The target was RNA polymerase subunit sigma-70 from unclassified Bacteroidota.

Target sequence: MTDYSDDDILKMIFENNDSELLMKVIVEKYHFRIYNHVRSILISHEDANDVTQDIFIKVWKEIYKFRGDSKLFSWMYRIATNESINFIRKNKKHSVLIRESTENYLLSRLTADTNINGSKLQIELQKAIAKLPEKQRHIFNMRYFEELKFKDIAEILGITEGGVKSSYHFAEKKIKDQFKVD

Starting minibinder: MTLKEQGNIVVQELYEAGQALKYAPLSDEERKKVEKEYRAYVKERAELLLAIQRQYLKENGIGPETFRRQ

Predicted complex (target, then binder):
């Protein structure tokens, strides 16, 4: 049980009188959750840990500009998602001669990360997820692994809840079909 | 071992424990008990994660005054 709700944290932000407590509460509540979210996107522990640190630097710079237009959780996850996507774009191979797809990039991270000790089934699931279109992949990870509500996913991604539900169902079907063929 | 290296190990341990819990063949009752213990463990380790954040902010020139006055 957390000692502080997001509403309590919003009061700390707006009152602007104890930044050390605010930092402590946010780290307790969100640091590992953000890391998990980032790792679901980047697969690699080292990459996820590095990007999580960069995310929190941005959070600390921007937290007092947050106006409560969305849930704090959604705002933080939006930052985390955007930074993770930017990391992939910066780190994919691309030159005049070589342009790596996101699928191949993610698959290379899956096979290179020695910290992923998965069964054959877990590895095949991650391969199937990597084949999904970008938005479907993020929706699937947030719903299936992180168990976020569809409404919250919609707020994070800036799309409708109906769009999230539809994208999740298509992603789920694509993944299930791949396992039936295997 | 540096504080950053300790944080990398802790975060990886938390992740691996969470994955093991997610896929463990546990009854619903067993799962609730172990998940409660896991969440307590995460909270306990949060002090190390906080120390890492403080160091990282310092290295990037972000302090309480900068943190508050953007």
């Amino acid at each position: 049980m957390t000692d502080y709700s997001d509403d309590d944290i919003l009061k700390m932000i707006f009152e602007n009188n104890d930044s050390e407590l605010l930092m402590k509460v946010i780290v307790e509540k969100y640091h590992f959750r953000i890391y998990n979210h980032v790792r679901s996107i980047l697969i690699s522990h080292e990459d996820a840990n590095d990007v999580t640190q960069d995310i929190f630097i941005k959070v600390w710079k921007e937290i007092y500009k947050f106006r409560g237009d969305s849930k704090l959780f959604s705002w933080m996850y939006r930052i985390a998602t955007n930074e993770s996507i930017n990391f992939i774009r910066k780190n994919k191979k691309h030159s005049v001669l070589i342009r790596e797809s996101t699928e191949n990039y993610l698959l290379s991270r899956l096979t290179a990360d020695t910290n992923i000790n998965g069964s054959k089934l877990q590895i095949e699931l991650q391969k199937a997820i990597a084949k999904l279109p970008e938005k479907q992949r993020h929706i699937f990870n947030m719903r299936y692994f992180e168990e976020l509500k569809f409404k919250d996913i919609a707020e994070i991604l800036g799309i409708t809840e109906g769009g999230v539900k539809s994208s999740y169902h298509f992603a789920e079907k694509k993944i299930k079909d791949q396992f039936k063929v295997d | 071992m540096t504080l950053k290296e300790q944080g990398n190990i802790v975060v990886q341990e938390l992740y691996e424990a969470g994955q093991a819990l997610k896929y463990a063949p546990l009854s619903d009752e067993e799962r609730k008990k172990v998940e409660k213990e896991y969440r307590a463990y995460v909270k306990e380790r949060a002090e190390l994660l906080l120390a890492i954040q403080r160091q990282y902010l310092k290295e990037n020139g972000i302090g309480p005054e900068t943190f508050r006055r953007q």

All structures and effects on binding were computed, and none was measured in a laboratory.

After the mutation L49D, the binder was predicted to bind far more loosely than the starting design, which remained the parent sequence. L49, on the binder's second helix, had rested against target H31, whereas the candidate could not be placed reliably. Shortening this side chain probably cost nonpolar contact, and a carboxylate is costly to shield from water.

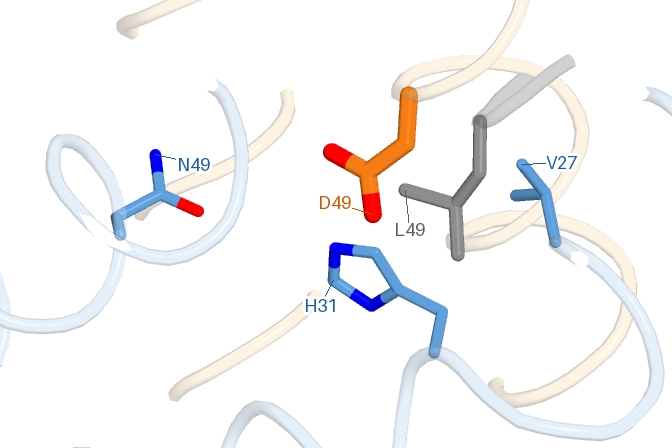
Binder mutation L49D, with the old side chain in gray, the new one in orange and target V27, H31 and N49 in blue. Only one of the repeated predictions is pictured each time, with dashes for its possible hydrogen bonds; only those that persist from model to model count as bonds in the text.

R54Y with F67M was expected to weaken binding greatly, and neither was kept. Binder R54, on the second helix, had formed a salt bridge with target E20, and the loop residue F67 had contacted target S19, W60, I63 and Y64. No dependable complex emerged, and the loss of the charge, the aromatic ring or both could have been responsible.

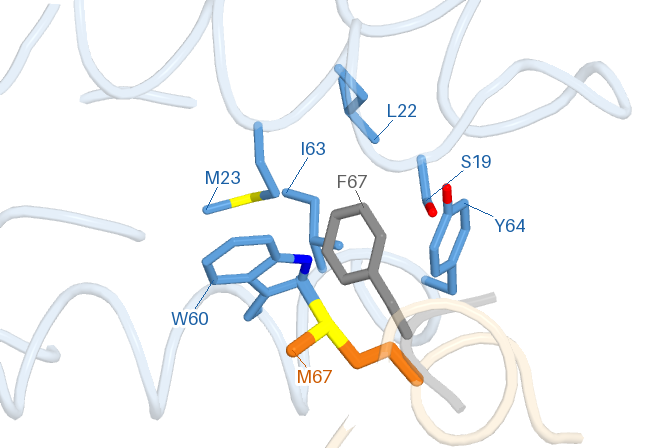
Binder mutation F67M with target S19, W60, I63 and Y64.

For V11S, predicted binding was essentially unchanged, and the parent sequence was retained. On the first helix, V11 had touched target Y35 and H45. Serine kept the Y35 contact and exchanged H45 for a hydrogen bond to target N49. Elsewhere, binder K4 gained a salt bridge with target D50, while binder Q53 and F67 lost contact with target V27 and I63, respectively. These changes may have offset one another.

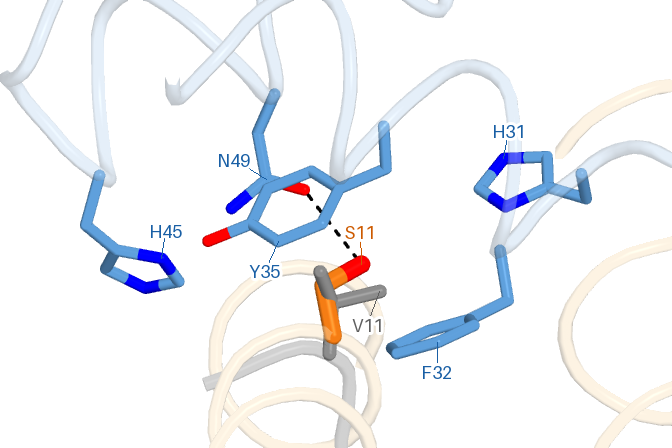
Binder mutation V11S with target Y35, H45 and N49.

The predicted affinity of the candidate carrying Y23Q and V42F was compromised, and it was set aside. Binder Y23, on the first helix, had lain against target Q122, while V42, on the second, had only grazed target F32. Phenylalanine may have been too bulky there, but the candidate's position was uncertain and the two effects could not be separated.

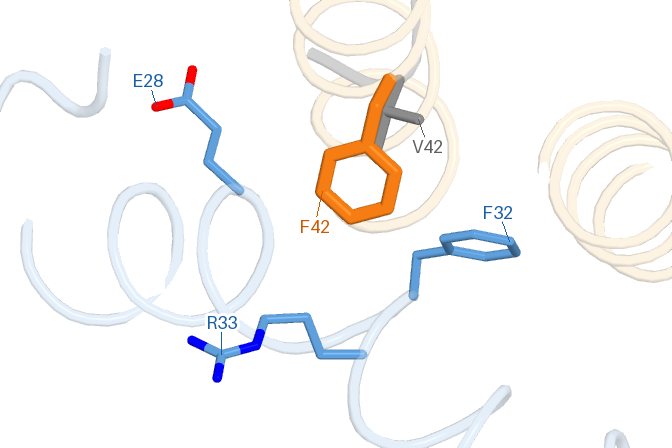
Binder mutation V42F, superimposed on the parent's pose, with target E28, F32 and R33.

Together, L49A and L57Y made the binder a much poorer predicted partner for the target, and both were discarded. These second-helix leucines had supplied nonpolar contacts, L49 to target H31 and L57 to target M23 and W60. Alanine might have left a gap and tyrosine might have crowded its neighbours, although no reliable arrangement was available to show either.

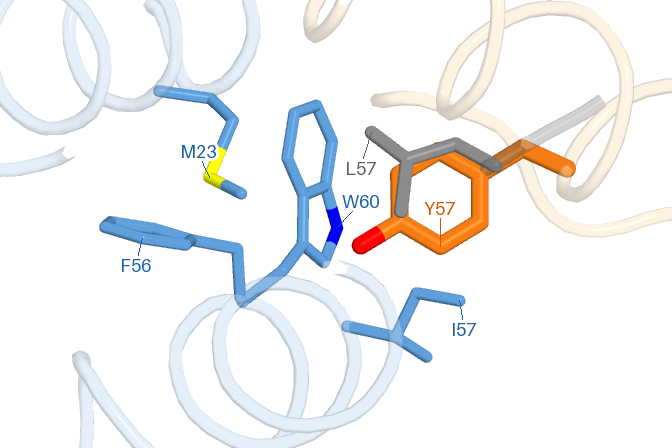
Binder mutation L57Y with target M23, F56, I57 and W60.

After Y15L, modelled binding was far looser, so the parent sequence stood. Y15 had extended from the first helix to meet target F32, Y35 and R39, and the leucine candidate had no well-defined placement. A broad ring can lie against both aromatic side chains and arginine, a role that the smaller, branched leucine probably could not fill.

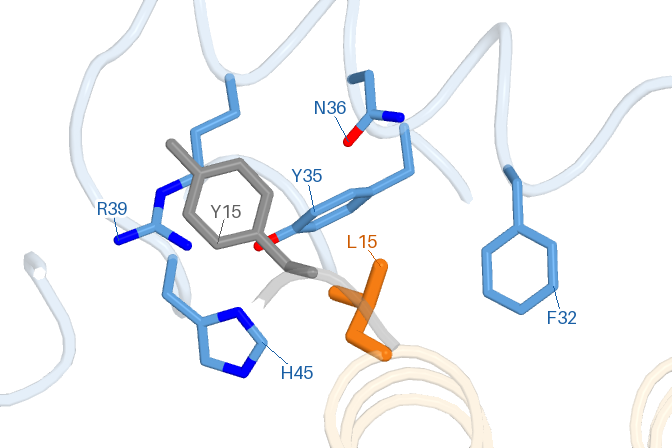
Binder mutation Y15L with target F32, Y35 and R39.

L49S combined with F67S was expected to weaken binding and was not carried forward. Small polar side chains replaced both the leucine beside target H31 and the phenylalanine beside target W60 and Y64, and the new contacts could not be established. Lost hydrophobic surface was a plausible cause, though it did not explain why the decline was milder than in earlier candidates altered at these positions.

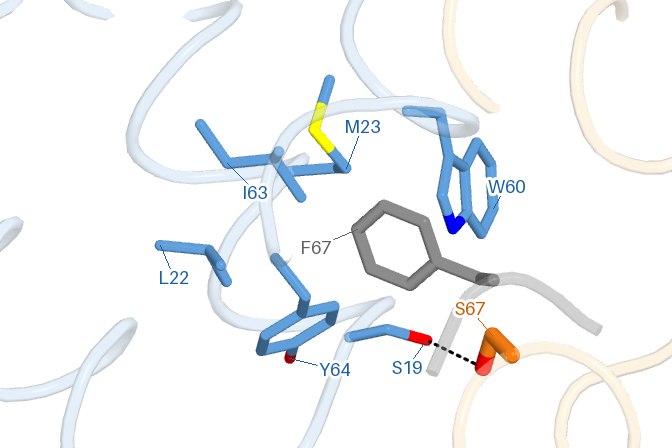
Binder mutation F67S with target S19, W60, I63 and Y64.

For L14M, predicted binding was greatly improved, and this candidate became the parent sequence. Like leucine, methionine at this first-helix position lay against target F32. The new contacts appeared elsewhere: binder Q53 settled against target W60, and binder P64 made a backbone hydrogen bond to target S19. The longer, more flexible side chain may have let the binder seat better, since the local contact alone did not account for the gain.

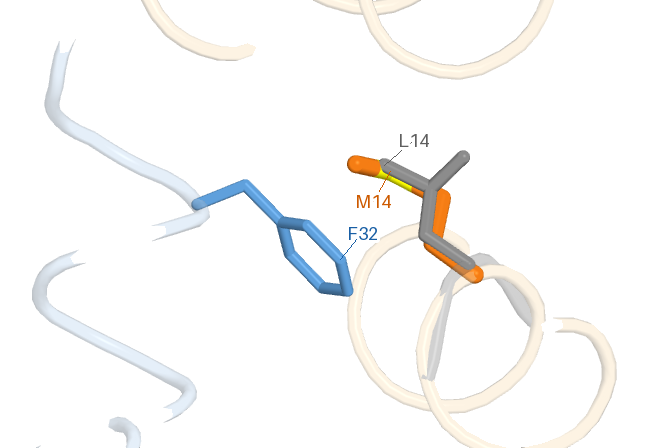
Binder mutation L14M with target F32.

Predicted affinity with E47D was about the same as that of the new parent sequence, which was kept. Both acids at this second-helix position sat near target E28, so shortening the side chain presumably left the repulsion between like charges in place. Binder Y56 lost its contact with target I57 at no evident cost.

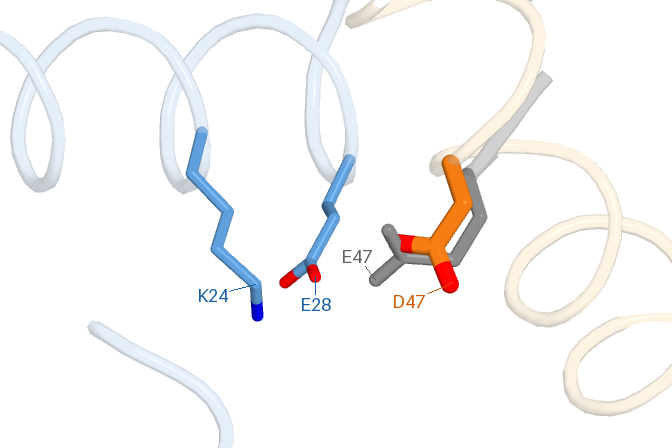
Binder mutation E47D with target K24 and E28.

Y23R and E47R together made modelled binding worse and were not adopted. Where binder Y23 had leaned on target Q122, R23 hydrogen-bonded to that residue and to the backbone of target N117. Binder R47 removed the like-charge pairing with target E28 but found no stable partner. Binder R54 gained contact with target M23, while binder Q53 no longer nestled against target W60. That loss may have outweighed the added hydrogen bonds, but neither mutation could be singled out.

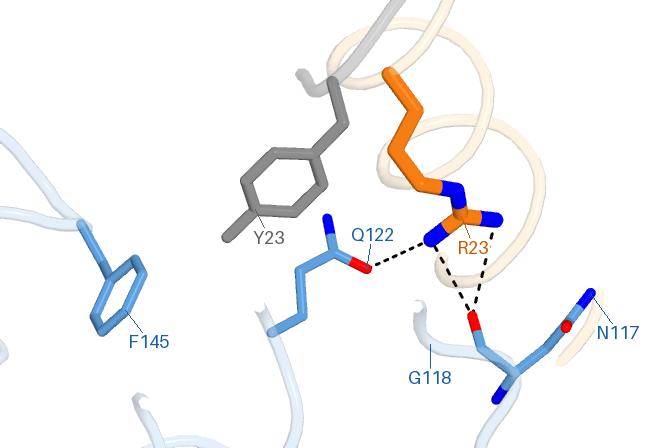
Binder mutation Y23R with target N117, G118, Q122 and F145.

After L50E, the binder was predicted to hold the target far more loosely, and leucine was retained. From the second helix, L50 had reached target M23, K24 and V27, whereas the candidate gave no trustworthy complex. Despite the nearby lysine, this patch appeared to need a nonpolar partner, and a partly buried acid would suit it poorly.

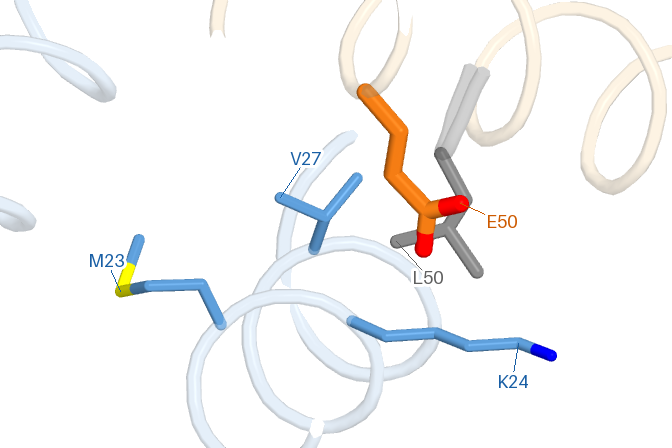
Binder mutation L50E with target M23, K24 and V27.

Y15Q with Y23T was expected to weaken binding severely, leaving the parent sequence in place. The first helix lost the ring that had met target F32, Y35 and R39 and the ring that had met target Q122, and the binding geometry became uncertain. The earlier Y15L result suggested that the change at position 15 could have sufficed, although Y23T was not tested alone.

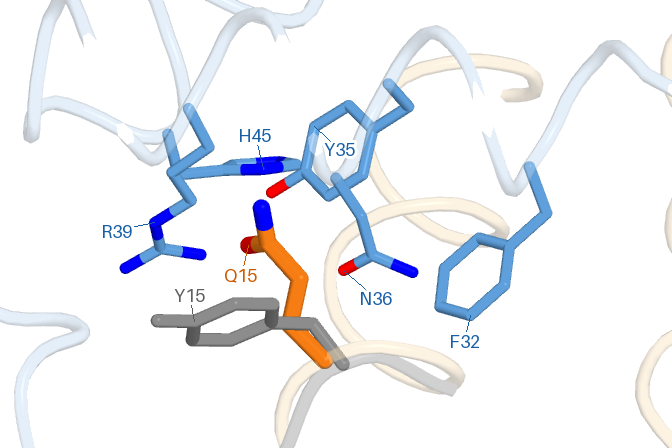
Binder mutation Y15Q, superimposed on the parent's pose, with target F32, Y35 and R39.

For Y15F with A46V, predicted binding was much weaker than for the parent sequence, and the pair was dropped. Phenylalanine preserved the ring that had faced target F32, Y35 and R39 but lacked the hydroxyl. Valine added bulk on the second helix, where A46 had sat against target E28. With no credible placement for the candidate, either a lost polar group or crowding remained a possible cause.

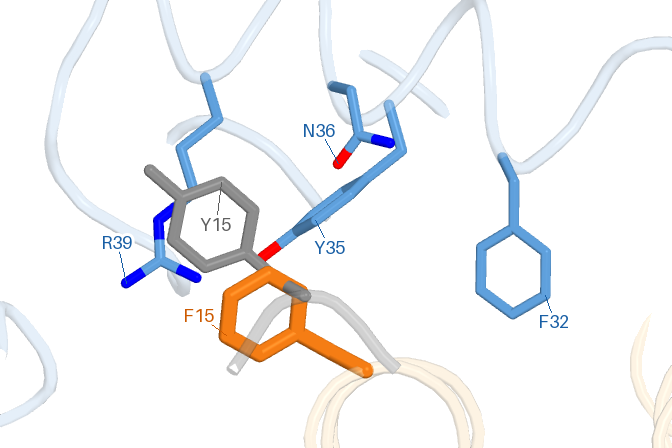
Binder mutation Y15F with target F32, Y35, N36 and R39.

Computed affinity with A46G was severely compromised, so alanine stayed. Glycine only brushed target E28, against which the alanine had fitted. Binder N8 lost its close contact and a hydrogen bond with target H45, and binder Q53 lost its hydrogen bond to target W60. A new salt bridge from binder K4 to target D50 and a contact from binder L57 to target I57 evidently did not compensate. Glycine may also have destabilised the helix.

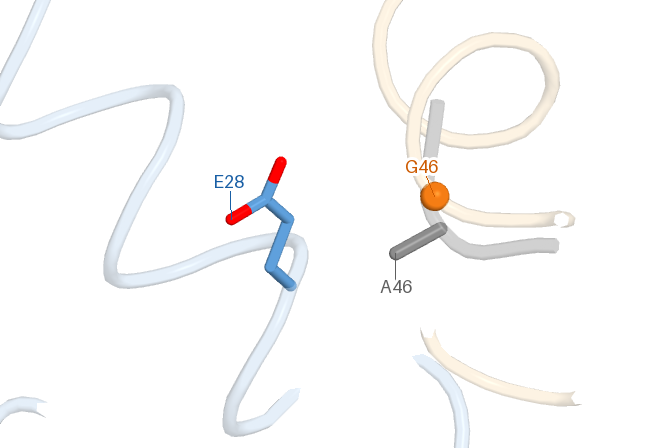
Binder mutation A46G with target E28.

Q19E and L50I together made the binder a better predicted partner for the target, and both were carried forward. On the first helix, Q19 had made no lasting contact, and E19 only skimmed target F32 and R39. Binder I50 kept the leucine's contacts with target M23, K24 and V27 and added E20 and W60. The binder also shifted, so that its K4 engaged target D50 and Q53 while its N8 left target H45. The broader contact of I50 offered one explanation, but neither mutation was tested alone.

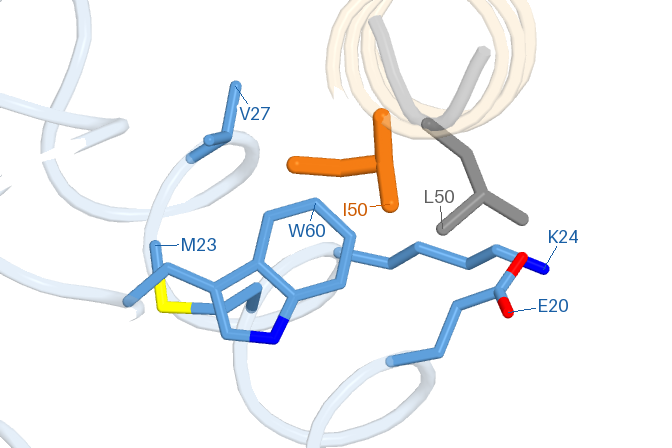
Binder mutation L50I, with the previous binder superimposed on the new pose, beside target E20, M23, K24, V27 and W60.

The best design combined L14M, Q19E and L50I. It was predicted to bind far better than the starting design, and its interface was modelled with confidence.

Final sequence: MTLKEQGNIVVQEMYEAGEALKYAPLSDEERKKVEKEYRAYVKERAELLIAIQRQYLKENGIGPETFRRQ

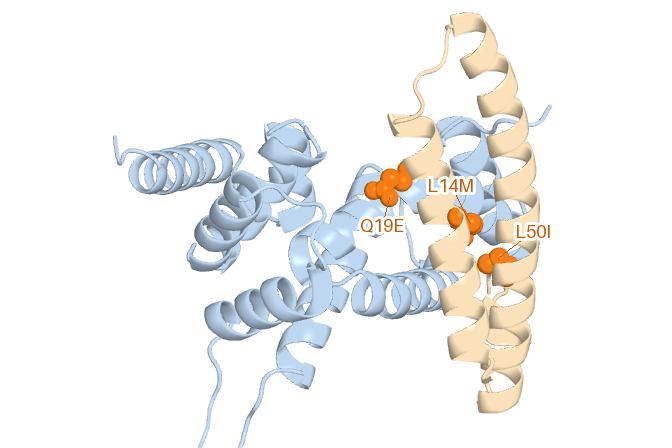
The whole final complex, with the target in pale blue, the binder in pale orange and the side chains that differ from the start as orange spheres.

Overall, the predictions favored a binder that covered the target's nonpolar and aromatic patches with both helices and a loop. On the first helix, they favored methionine at position 14, the only mutation to improve predicted binding on its own, which lay against target V27 and H31 in the final pose. They also favored tyrosine at position 15, where it contacted target F32, Y35 and H45 and hydrogen-bonded to N36 and R39. On the second helix, the preferred side chains were alanine at position 46 and aliphatic residues at 49 and 50, all meeting target V27. Binder I50, Q53, L57 and F67 gathered around target W60, although the individual requirements of the latter three were not isolated. Salt bridges flanked this core, including binder K4 with target D50 and D54, and binder R54 with target E20.

The predictions tolerated serine at binder position 11 and aspartate at 47 without rewarding either. They disfavored acids at 49 and 50, glycine at 46 and every candidate that replaced Y15. Paired mutations also argued, less directly, against replacing binder Y23, R54, L57 or F67.